The target was a DUF971 domain-containing protein from a Chloroflexota bacterium, possibly a single domain of the full protein.

Target sequence: MMQITWEGGHVSSYRGEQLRWACPCAECRGEAGAPGRLSRVRNLPDEELRIQDVTLVGQYALQIRFDSGHATGLYSFSYLRSLDRADRPG

The starting design was an antibody Fv: VH: QVQLVQSGAEVKKPGSSVKVSCKASGGTLSDLGISWVRQAPGQGLEWMGRIDLYYDTTNYAQKFQGRVTITADKSTSTAYMELSSLRSEDTAVYYCARIGPVVKMGKGSSGKAVWGQGTAVTVSS VL: DIQMTQSPSSLSASVGDRVTITCRASQSIGDLLSWYQQKPGKAPKLLIYAADNLQSGVPSRFSGSGSGTDFTLTITSLQPEDFATYYCQQGRSLPSTFGQGTKVEIK

Computed backbone of the complex, before any changes:
Amino acid sequence: MMQITWEGGHVSSYRGEQLRWACPCAECRGEAGAPGRLSRVRNLPDEELRIQDVTLVGQYALQIRFDSGHATGLYSFSYLRSLDRADRPG
Amino acid sequence: QVQLVQSGAEVKKPGSSVKVSCKASGGTLSDLGISWVRQAPGQGLEWMGRIDLYYDTTNYAQKFQGRVTITADKSTSTAYMELSSLRSEDTAVYYCARIGPVVKMGKGSSGKAVWGQGTAVTVSS
Amino acid sequence: DIQMTQSPSSLSASVGDRVTITCRASQSIGDLLSWYQQKPGKAPKLLIYAADNLQSGVPSRFSGSGSGTDFTLTITSLQPEDFATYYCQQGRSLPSTFGQGTKVEIK
């Protein structure tokens, strides 16, 4: 579980599963009209879903590394806020 | 690397208003929001208010409620703080700041704070 | 509003000294406390966030501790560049109030 405390004290919580399935990298999401890897699978091994480490990139995004070694997703703080409000697609 | 660059020093008369700008340079204004803090000569830091750019909401310290207005223009990456009905005790350096969120995952993660250089406002007769 | 009280208001110290500054919140703020350093004519610089986390690029002689209402900033071997004013700020609720500051002066 990753937690973000925003300025003013509000706390958002994110499960590893949620973050992994929402990975914004080109491989996972797709790019230039090509479908991404995650659109082609329904399940991932547990190590793909466990957060290993979180690193601040620049001043506005997080790099999230999973136990599988996947770490190519950069999650902007705007994107992370959008995940708080979105229903998960099936 | 984003920097916050503020407008220049101002000399104002009591009863007037001042509007200080705070422009993101080297990037764009993020949705993290901008806070405004002032410091009177020889005094401590005083939080004035903030704007949350994701939710487009403002919060002001009660002391300034009714006199302060904080706005932002995302197209120019600029935030503004306007203080009206100025008094001599409003003489201060006014700072804008972007305070990054605290991220917790185990022990390691970050807080980041970016401050503008400050804008001196002098209110005198 | 949450009031933040720093102690002492000022102190004099020599290079090499151990310096301790305290900050007390009027109600629990968990660990949502930041420490800043400010030199004359400059904007504040973040040193510590979430009570005990050292900001990147800040020397390891700085450390923070505490939770709830009582917090401490420690400098284990004071250096010439550490003569400055230090502020705590709570991040639990708005307005995000500061302590009144502690001026650290050379003896």

Residues are numbered sequentially along each chain, without an antibody numbering scheme. All structures here were computed, so every effect on binding is a prediction rather than a measurement.

Heavy-chain CDR-H3 lay along the target's N-terminal strand, with V102 and K104 making backbone hydrogen bonds to target T5 and Q3. Heavy-chain L32, P101, V103 and M105 covered a hydrophobic surface that included target M2, I4, W6, V54, L62 and F77. CDR-H1 and CDR-H2 met the target helix at S78 and R81. At the turn after the strand, heavy-chain S35 and R50 engaged target E7, while light-chain CDR-L3 touched target G8 and G9.

## Trial 1: heavy-chain Y54A

Heavy-chain Y54A, in CDR-H2, was predicted to diminish binding sharply. The tyrosine had rested against target R81, and with alanine the complex could not be modelled reliably. An aromatic ring offers a broad face to an arginine side chain, which a methyl group probably could not replace.

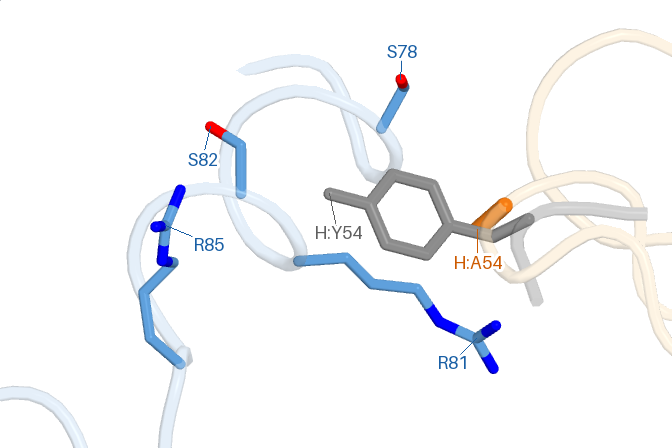
Heavy-chain Y54A is shown near target S78, R81, S82 and R85, with the old side chain gray, the new one orange and target residues blue. Here and below, any dashes link polar atoms that lie close in one sampled model; the description keeps to bonds found in a majority of the models.

## Trial 2: light-chain S93G

Light-chain S93G, in CDR-L3, was predicted to be neutral. Serine and glycine both only grazed target G8, suggesting that the hydroxyl contributed little. Elsewhere, heavy-chain K112 gained contact with target L56, and heavy-chain Y55 lost contact with target R81. The starting sequence remained the working design.

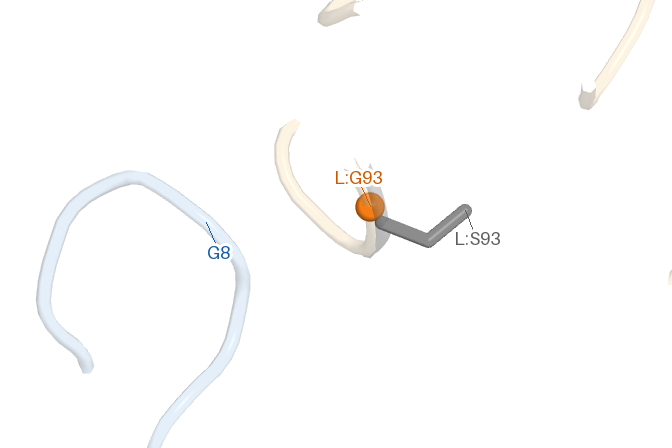
Light-chain S93G is shown beside target G8.

## Trial 3: heavy-chain Y55F

Predicted affinity decreased with heavy-chain Y55F. This CDR-H2 tyrosine had lain against target R81 and R85, and the variant had no dependable placement. Since only the hydroxyl was removed, a polar tip may suit this charged patch better than a bare ring.

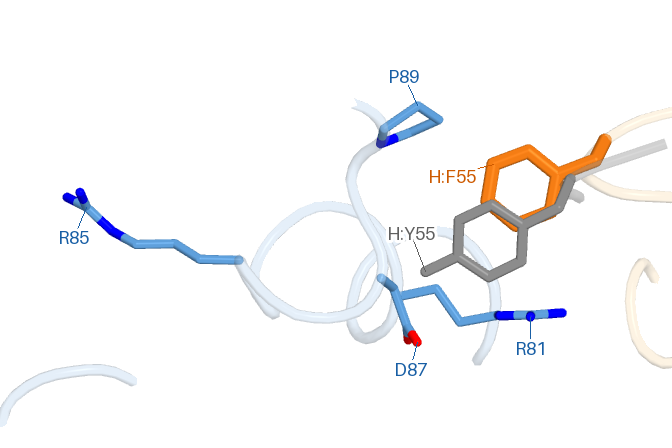
Heavy-chain Y55F is shown with target R81, R85, D87 and P89.

## Trial 4: heavy-chain P101V

Heavy-chain P101V was predicted to be deleterious. Proline had nestled against target I4, W6 and F77, whereas the valine complex was too uncertain to interpret. Valine is also hydrophobic, so the loss may reflect proline's compact shape or its restraint of the CDR-H3 backbone just before the paired strand.

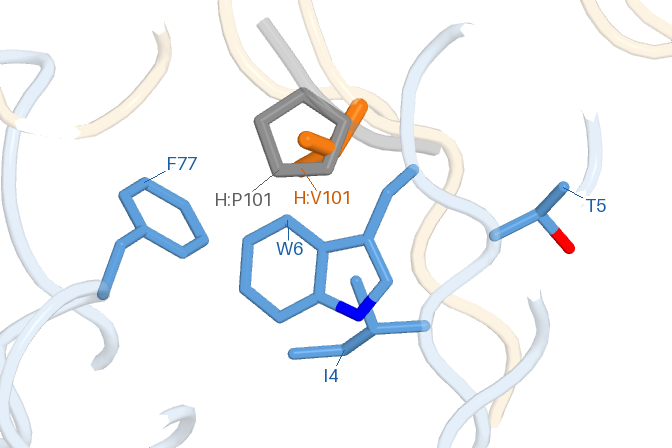
Heavy-chain P101V is shown among target I4, T5, W6 and F77.

## Trial 5: heavy-chain L32F

With heavy-chain L32F, predicted affinity fell steeply. The CDR-H1 leucine had sat against target W6 and F77, and no reliable binding arrangement emerged for phenylalanine. The larger, more rigid side chain may have crowded a site already bounded by the target's own rings.

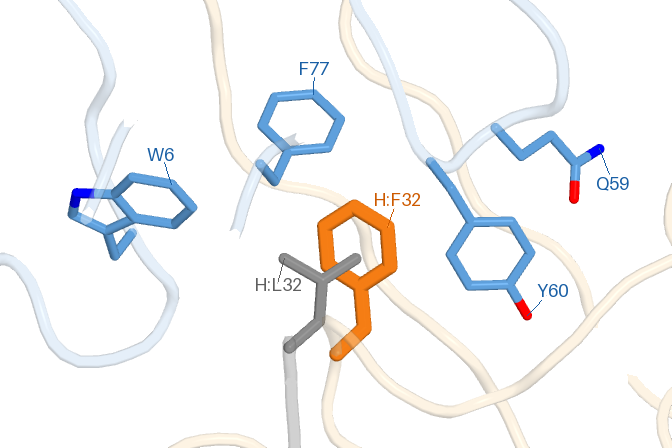
Heavy-chain L32F is shown near target W6, Q59, Y60 and F77.

## Trial 6: light-chain G91Y

Light-chain G91Y, in CDR-L3, was predicted to diminish binding. Glycine had made a backbone hydrogen bond to target G9; tyrosine kept it and added another to target G8. These contacts did not explain the decrease, though a bulky residue might have strained a loop suited to glycine.

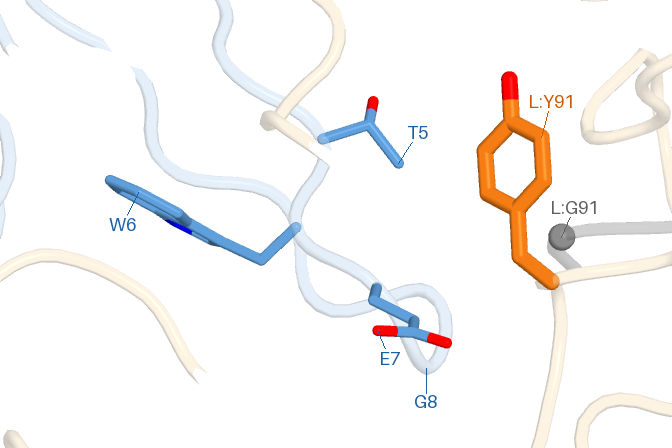
Light-chain G91Y is shown with target T5, W6, E7 and G8.

## Trial 7: heavy-chain Y54S

Heavy-chain Y54S brought a large decrease in predicted affinity. The ring that had met target R81 was gone, and the binder's position became uncertain. Serine offered a hydroxyl yet fared poorly, as alanine had, pointing to tyrosine's reach and aromatic surface as the useful features.

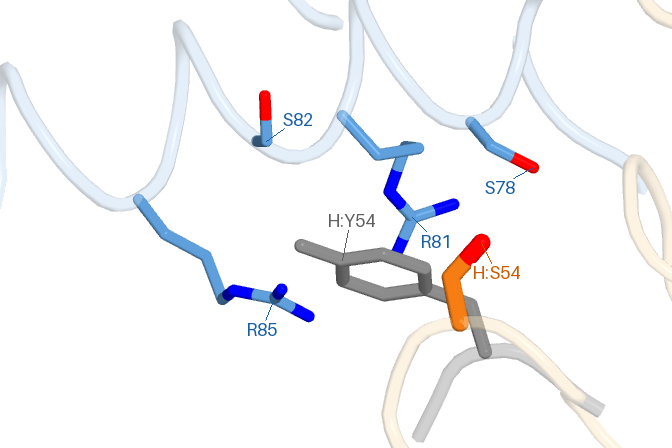
Heavy-chain Y54S is shown near target S78, R81, S82 and R85.

## Trial 8: heavy-chain D52Q

Heavy-chain D52Q, in CDR-H2, was predicted to be strongly deleterious. Aspartate had formed a salt bridge with target R81, and the glutamine variant yielded no trustworthy complex. Glutamine can hydrogen-bond but is longer and uncharged, so it probably could not anchor the arginine in the same way.

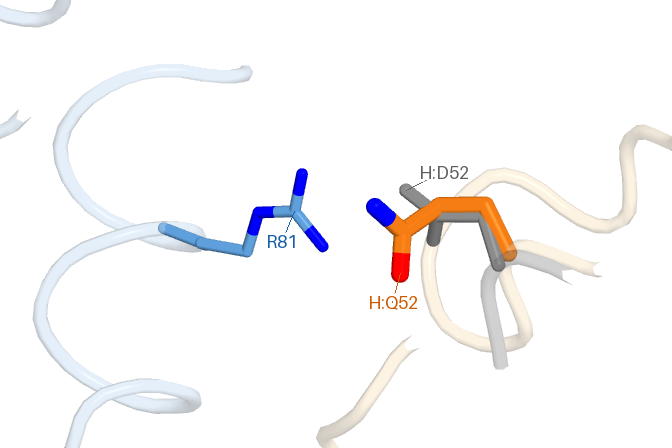
Heavy-chain D52Q is shown beside target R81.

## Trial 9: heavy-chain P101L

Predicted affinity dropped markedly with heavy-chain P101L. In place of proline's fit against target I4, W6 and F77, there was no well-defined interface. Leucine fared worse than valine had, consistent with a tight space in which extra bulk compounded the loss of backbone restraint.

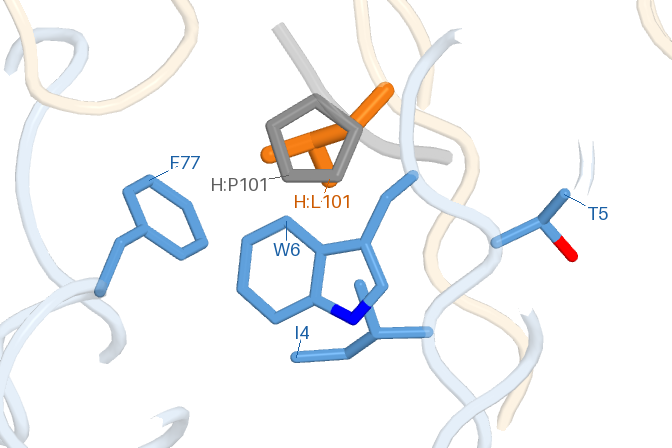
Heavy-chain P101L is shown among target I4, T5, W6 and F77.

## Trial 10: light-chain L94I

Light-chain L94I was predicted to diminish binding greatly. The CDR-L3 leucine had leaned on target G8, but the isoleucine variant could not be placed with confidence. The two residues are isomers, so shape was the likely cause: isoleucine branches next to the backbone, which may have disturbed the loop's approach to the turn.

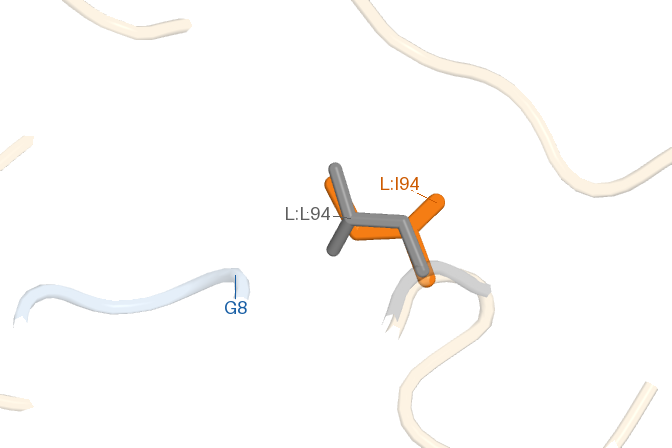
Light-chain L94I is shown beside target G8.

## Trial 11: heavy-chain D52T

Heavy-chain D52T caused a steep decrease in predicted affinity. It removed the carboxylate that had paired with target R81 and left the docking unresolved. Neither a short nor a long neutral polar residue had substituted for aspartate, which suggested that the negative charge mattered.

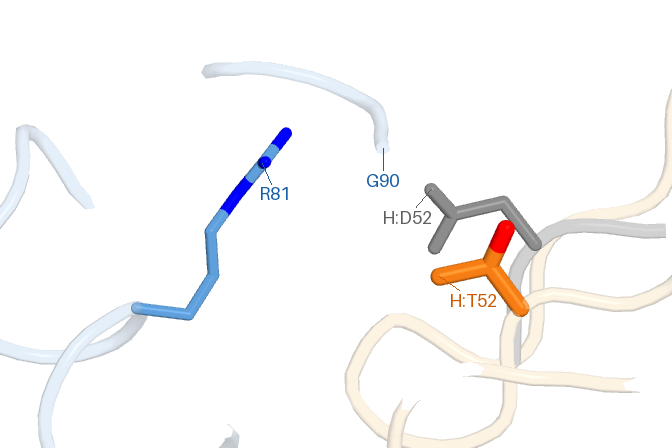
Heavy-chain D52T is shown with target R81 and G90.

## Trial 12: heavy-chain S35H + light-chain S93L

Together, heavy-chain S35H + light-chain S93L were predicted to be highly deleterious. Heavy-chain S35 had hydrogen-bonded to target E7, while light-chain S93 had only brushed target G8. The variant gave no reliable complex. Either larger side chain could have crowded the turn, and their effects could not be separated.

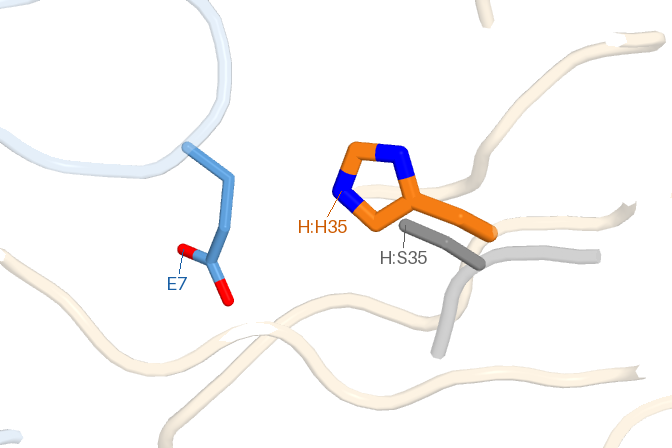
Heavy-chain S35H is shown beside target E7.

## Trial 13: light-chain L94F

Light-chain L94F was predicted to boost binding, and it entered the working design. Leucine had contacted target G8, whereas phenylalanine covered both E7 and G8. A flat ring can lie against the exposed backbone of a glycine turn, and it avoids isoleucine's early branch, which may explain their opposite outcomes. Elsewhere, heavy-chain R98 gained a hydrogen bond to the backbone of target Q59, and heavy-chain V103 lost contact with target F77.

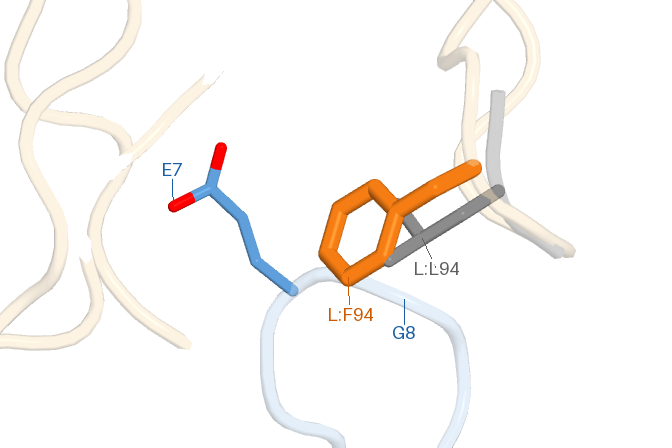
Light-chain L94F is shown with target E7 and G8.

## Trial 14: light-chain L32A + F94R

Predicted affinity decreased sharply with light-chain L32A + F94R. L32, in CDR-L1, had touched target T5, and F94 had covered target E7 and G8. Although arginine might in principle pair with E7, no credible arrangement was found. Shortening the leucine, losing the ring, or both could have been responsible.

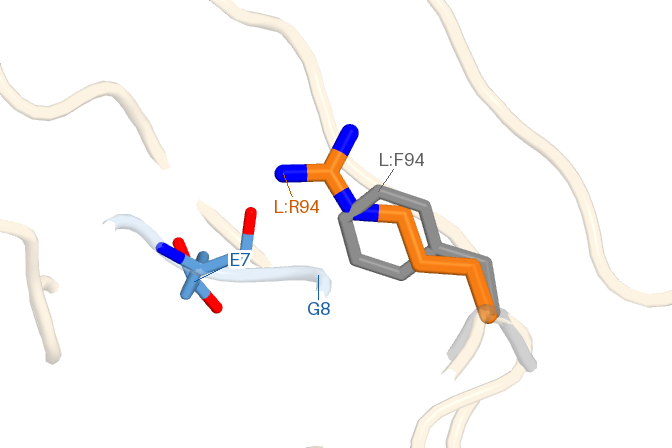
Light-chain F94R is shown near target E7 and G8, with the variant laid onto the earlier design's pose.

## Trial 15: heavy-chain M105F

Heavy-chain M105F, in CDR-H3, was predicted to be beneficial and was carried forward. In the working design, methionine had contacted target M1, M2, I51 and V54. Phenylalanine kept all but M1 and extended over Q52 and D53, while heavy-chain V103 regained contact with target F77. The broad, rigid ring probably covered this surface between target strands better than flexible methionine.

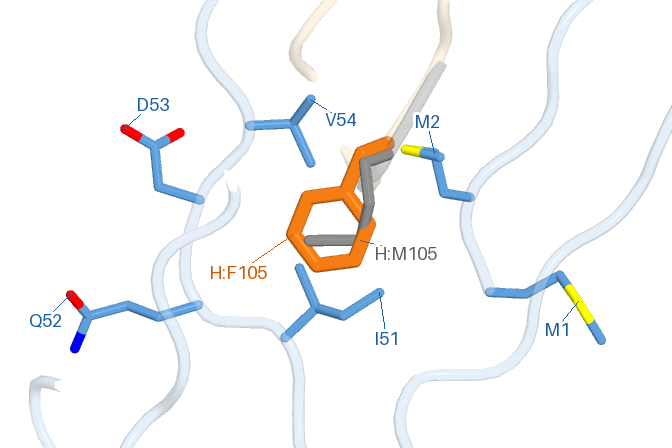
Heavy-chain M105F is shown with target M1, M2, I51, Q52, D53 and V54.

## Trial 16: heavy-chain Y55R + K112M

Predicted affinity increased with heavy-chain Y55R + K112M, and both changes joined the working design. Y55 had by then been only skimming target R81 and R88; arginine formed a salt bridge with target D87 and a hydrogen bond to its backbone. In CDR-H3, K112 had touched target Q59, and methionine kept that contact while also reaching target L56 and F77. One change supplied a complementary charge and the other an uncharged chain beside hydrophobic residues, but neither was tested alone.

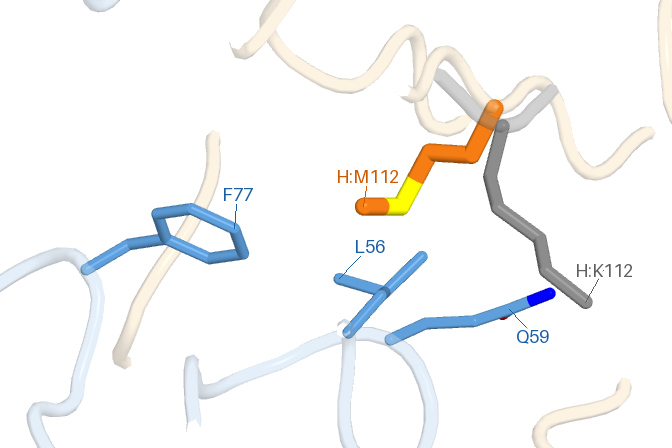
Heavy-chain K112M is shown with target L56, Q59 and F77.

## Trial 17: heavy-chain Y54W + F105R

Heavy-chain Y54W + F105R was predicted to diminish binding, so the working design stayed as it was. Tryptophan retained tyrosine's contacts with target R81, S82 and P89, lost S78, and hydrogen-bonded to the D87 backbone. Arginine at 105 kept target M2 and V54 and formed a salt bridge with D53, but gave up the ring's contacts with M1, I51 and Q52. Heavy-chain R98 also lost its hydrogen bond to the target Q59 backbone. The new polar bonds may not have repaid the lost packing, though the decrease could not be assigned to either change.

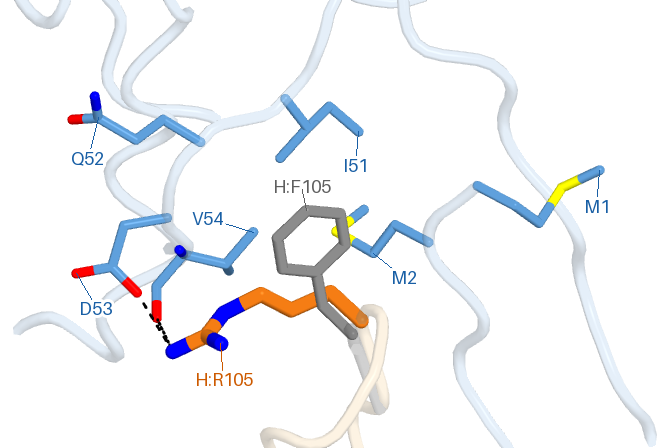
Heavy-chain F105R is shown with target M1, M2, I51, Q52, D53 and V54.

## Trial 18: heavy-chain S110I

Heavy-chain S110I, in CDR-H3, was predicted to boost binding and was kept. Serine had made only glancing contact with target L56, while isoleucine lay along V54, T55 and L56. Covering this largely nonpolar strand apparently outweighed losses elsewhere: heavy-chain V103 no longer touched target F77, and heavy-chain F105 no longer touched target M1 or I51.

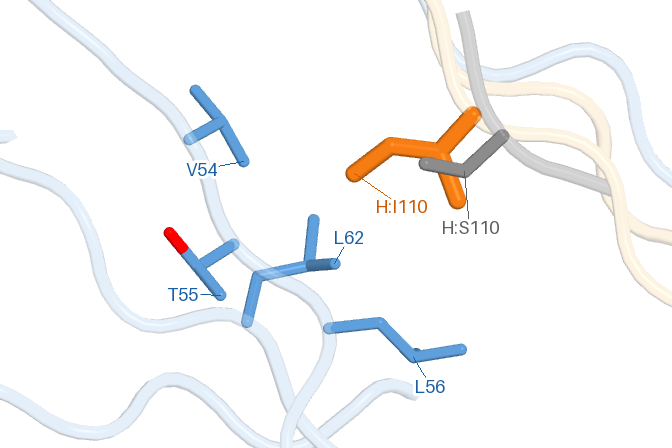
Heavy-chain S110I is shown with target V54, T55, L56 and L62.

## The final design

The best design overall carried heavy-chain Y55R + M105F + S110I + K112M and light-chain L94F. Its predicted affinity was far higher than that of the starting design, and its interface was modelled with confidence.

Final sequence: VH: QVQLVQSGAEVKKPGSSVKVSCKASGGTLSDLGISWVRQAPGQGLEWMGRIDLYRDTTNYAQKFQGRVTITADKSTSTAYMELSSLRSEDTAVYYCARIGPVVKFGKGSIGMAVWGQGTAVTVSS VL: DIQMTQSPSSLSASVGDRVTITCRASQSIGDLLSWYQQKPGKAPKLLIYAADNLQSGVPSRFSGSGSGTDFTLTITSLQPEDFATYYCQQGRSFPSTFGQGTKVEIK

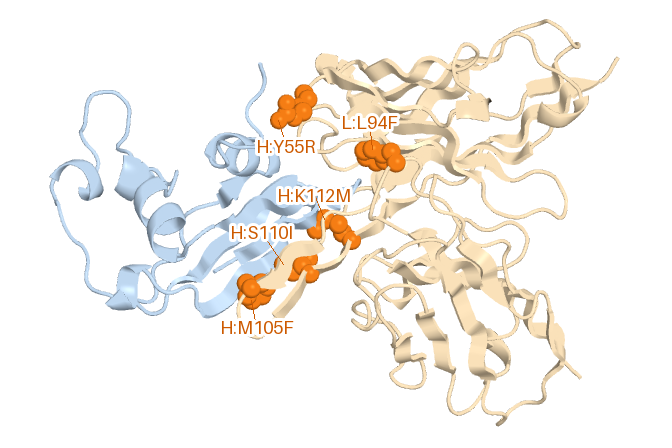
The whole final complex is shown with the target pale blue, the binder pale orange and side chains that differ from the start as orange spheres.

## What this target wants from a binder

The predictions favored a CDR-H3 paired by its backbone with target Q3 and T5, with hydrophobic side chains around it. At target W6 and F77, heavy-chain L32 and P101 were preferred over larger or differently shaped replacements. The surface from target M2 across to V54 and L56 had room for more, favoring an aromatic ring at heavy-chain 105 and a branched aliphatic residue at 110.

At target R81, the predictions favored a negative charge at heavy-chain 52 and tyrosine at 54. Arginine at heavy-chain 55, facing target D87, and methionine at 112, facing target L56 and F77, were supported only as a pair. The target's E7–G9 turn favored phenylalanine at light-chain 94 and glycine at light-chain 91, with heavy-chain S35 retaining its hydrogen bond to E7.

The predictions argued against neutralizing heavy-chain 52, shrinking 54, leaving a bare ring at 55, enlarging 32 or 101, or placing isoleucine at light-chain 94. An added hydrogen bond or salt bridge did not guarantee higher predicted affinity; the gains came with broader, well-fitted packing while the backbone pairing and the R81 salt bridge stayed in place.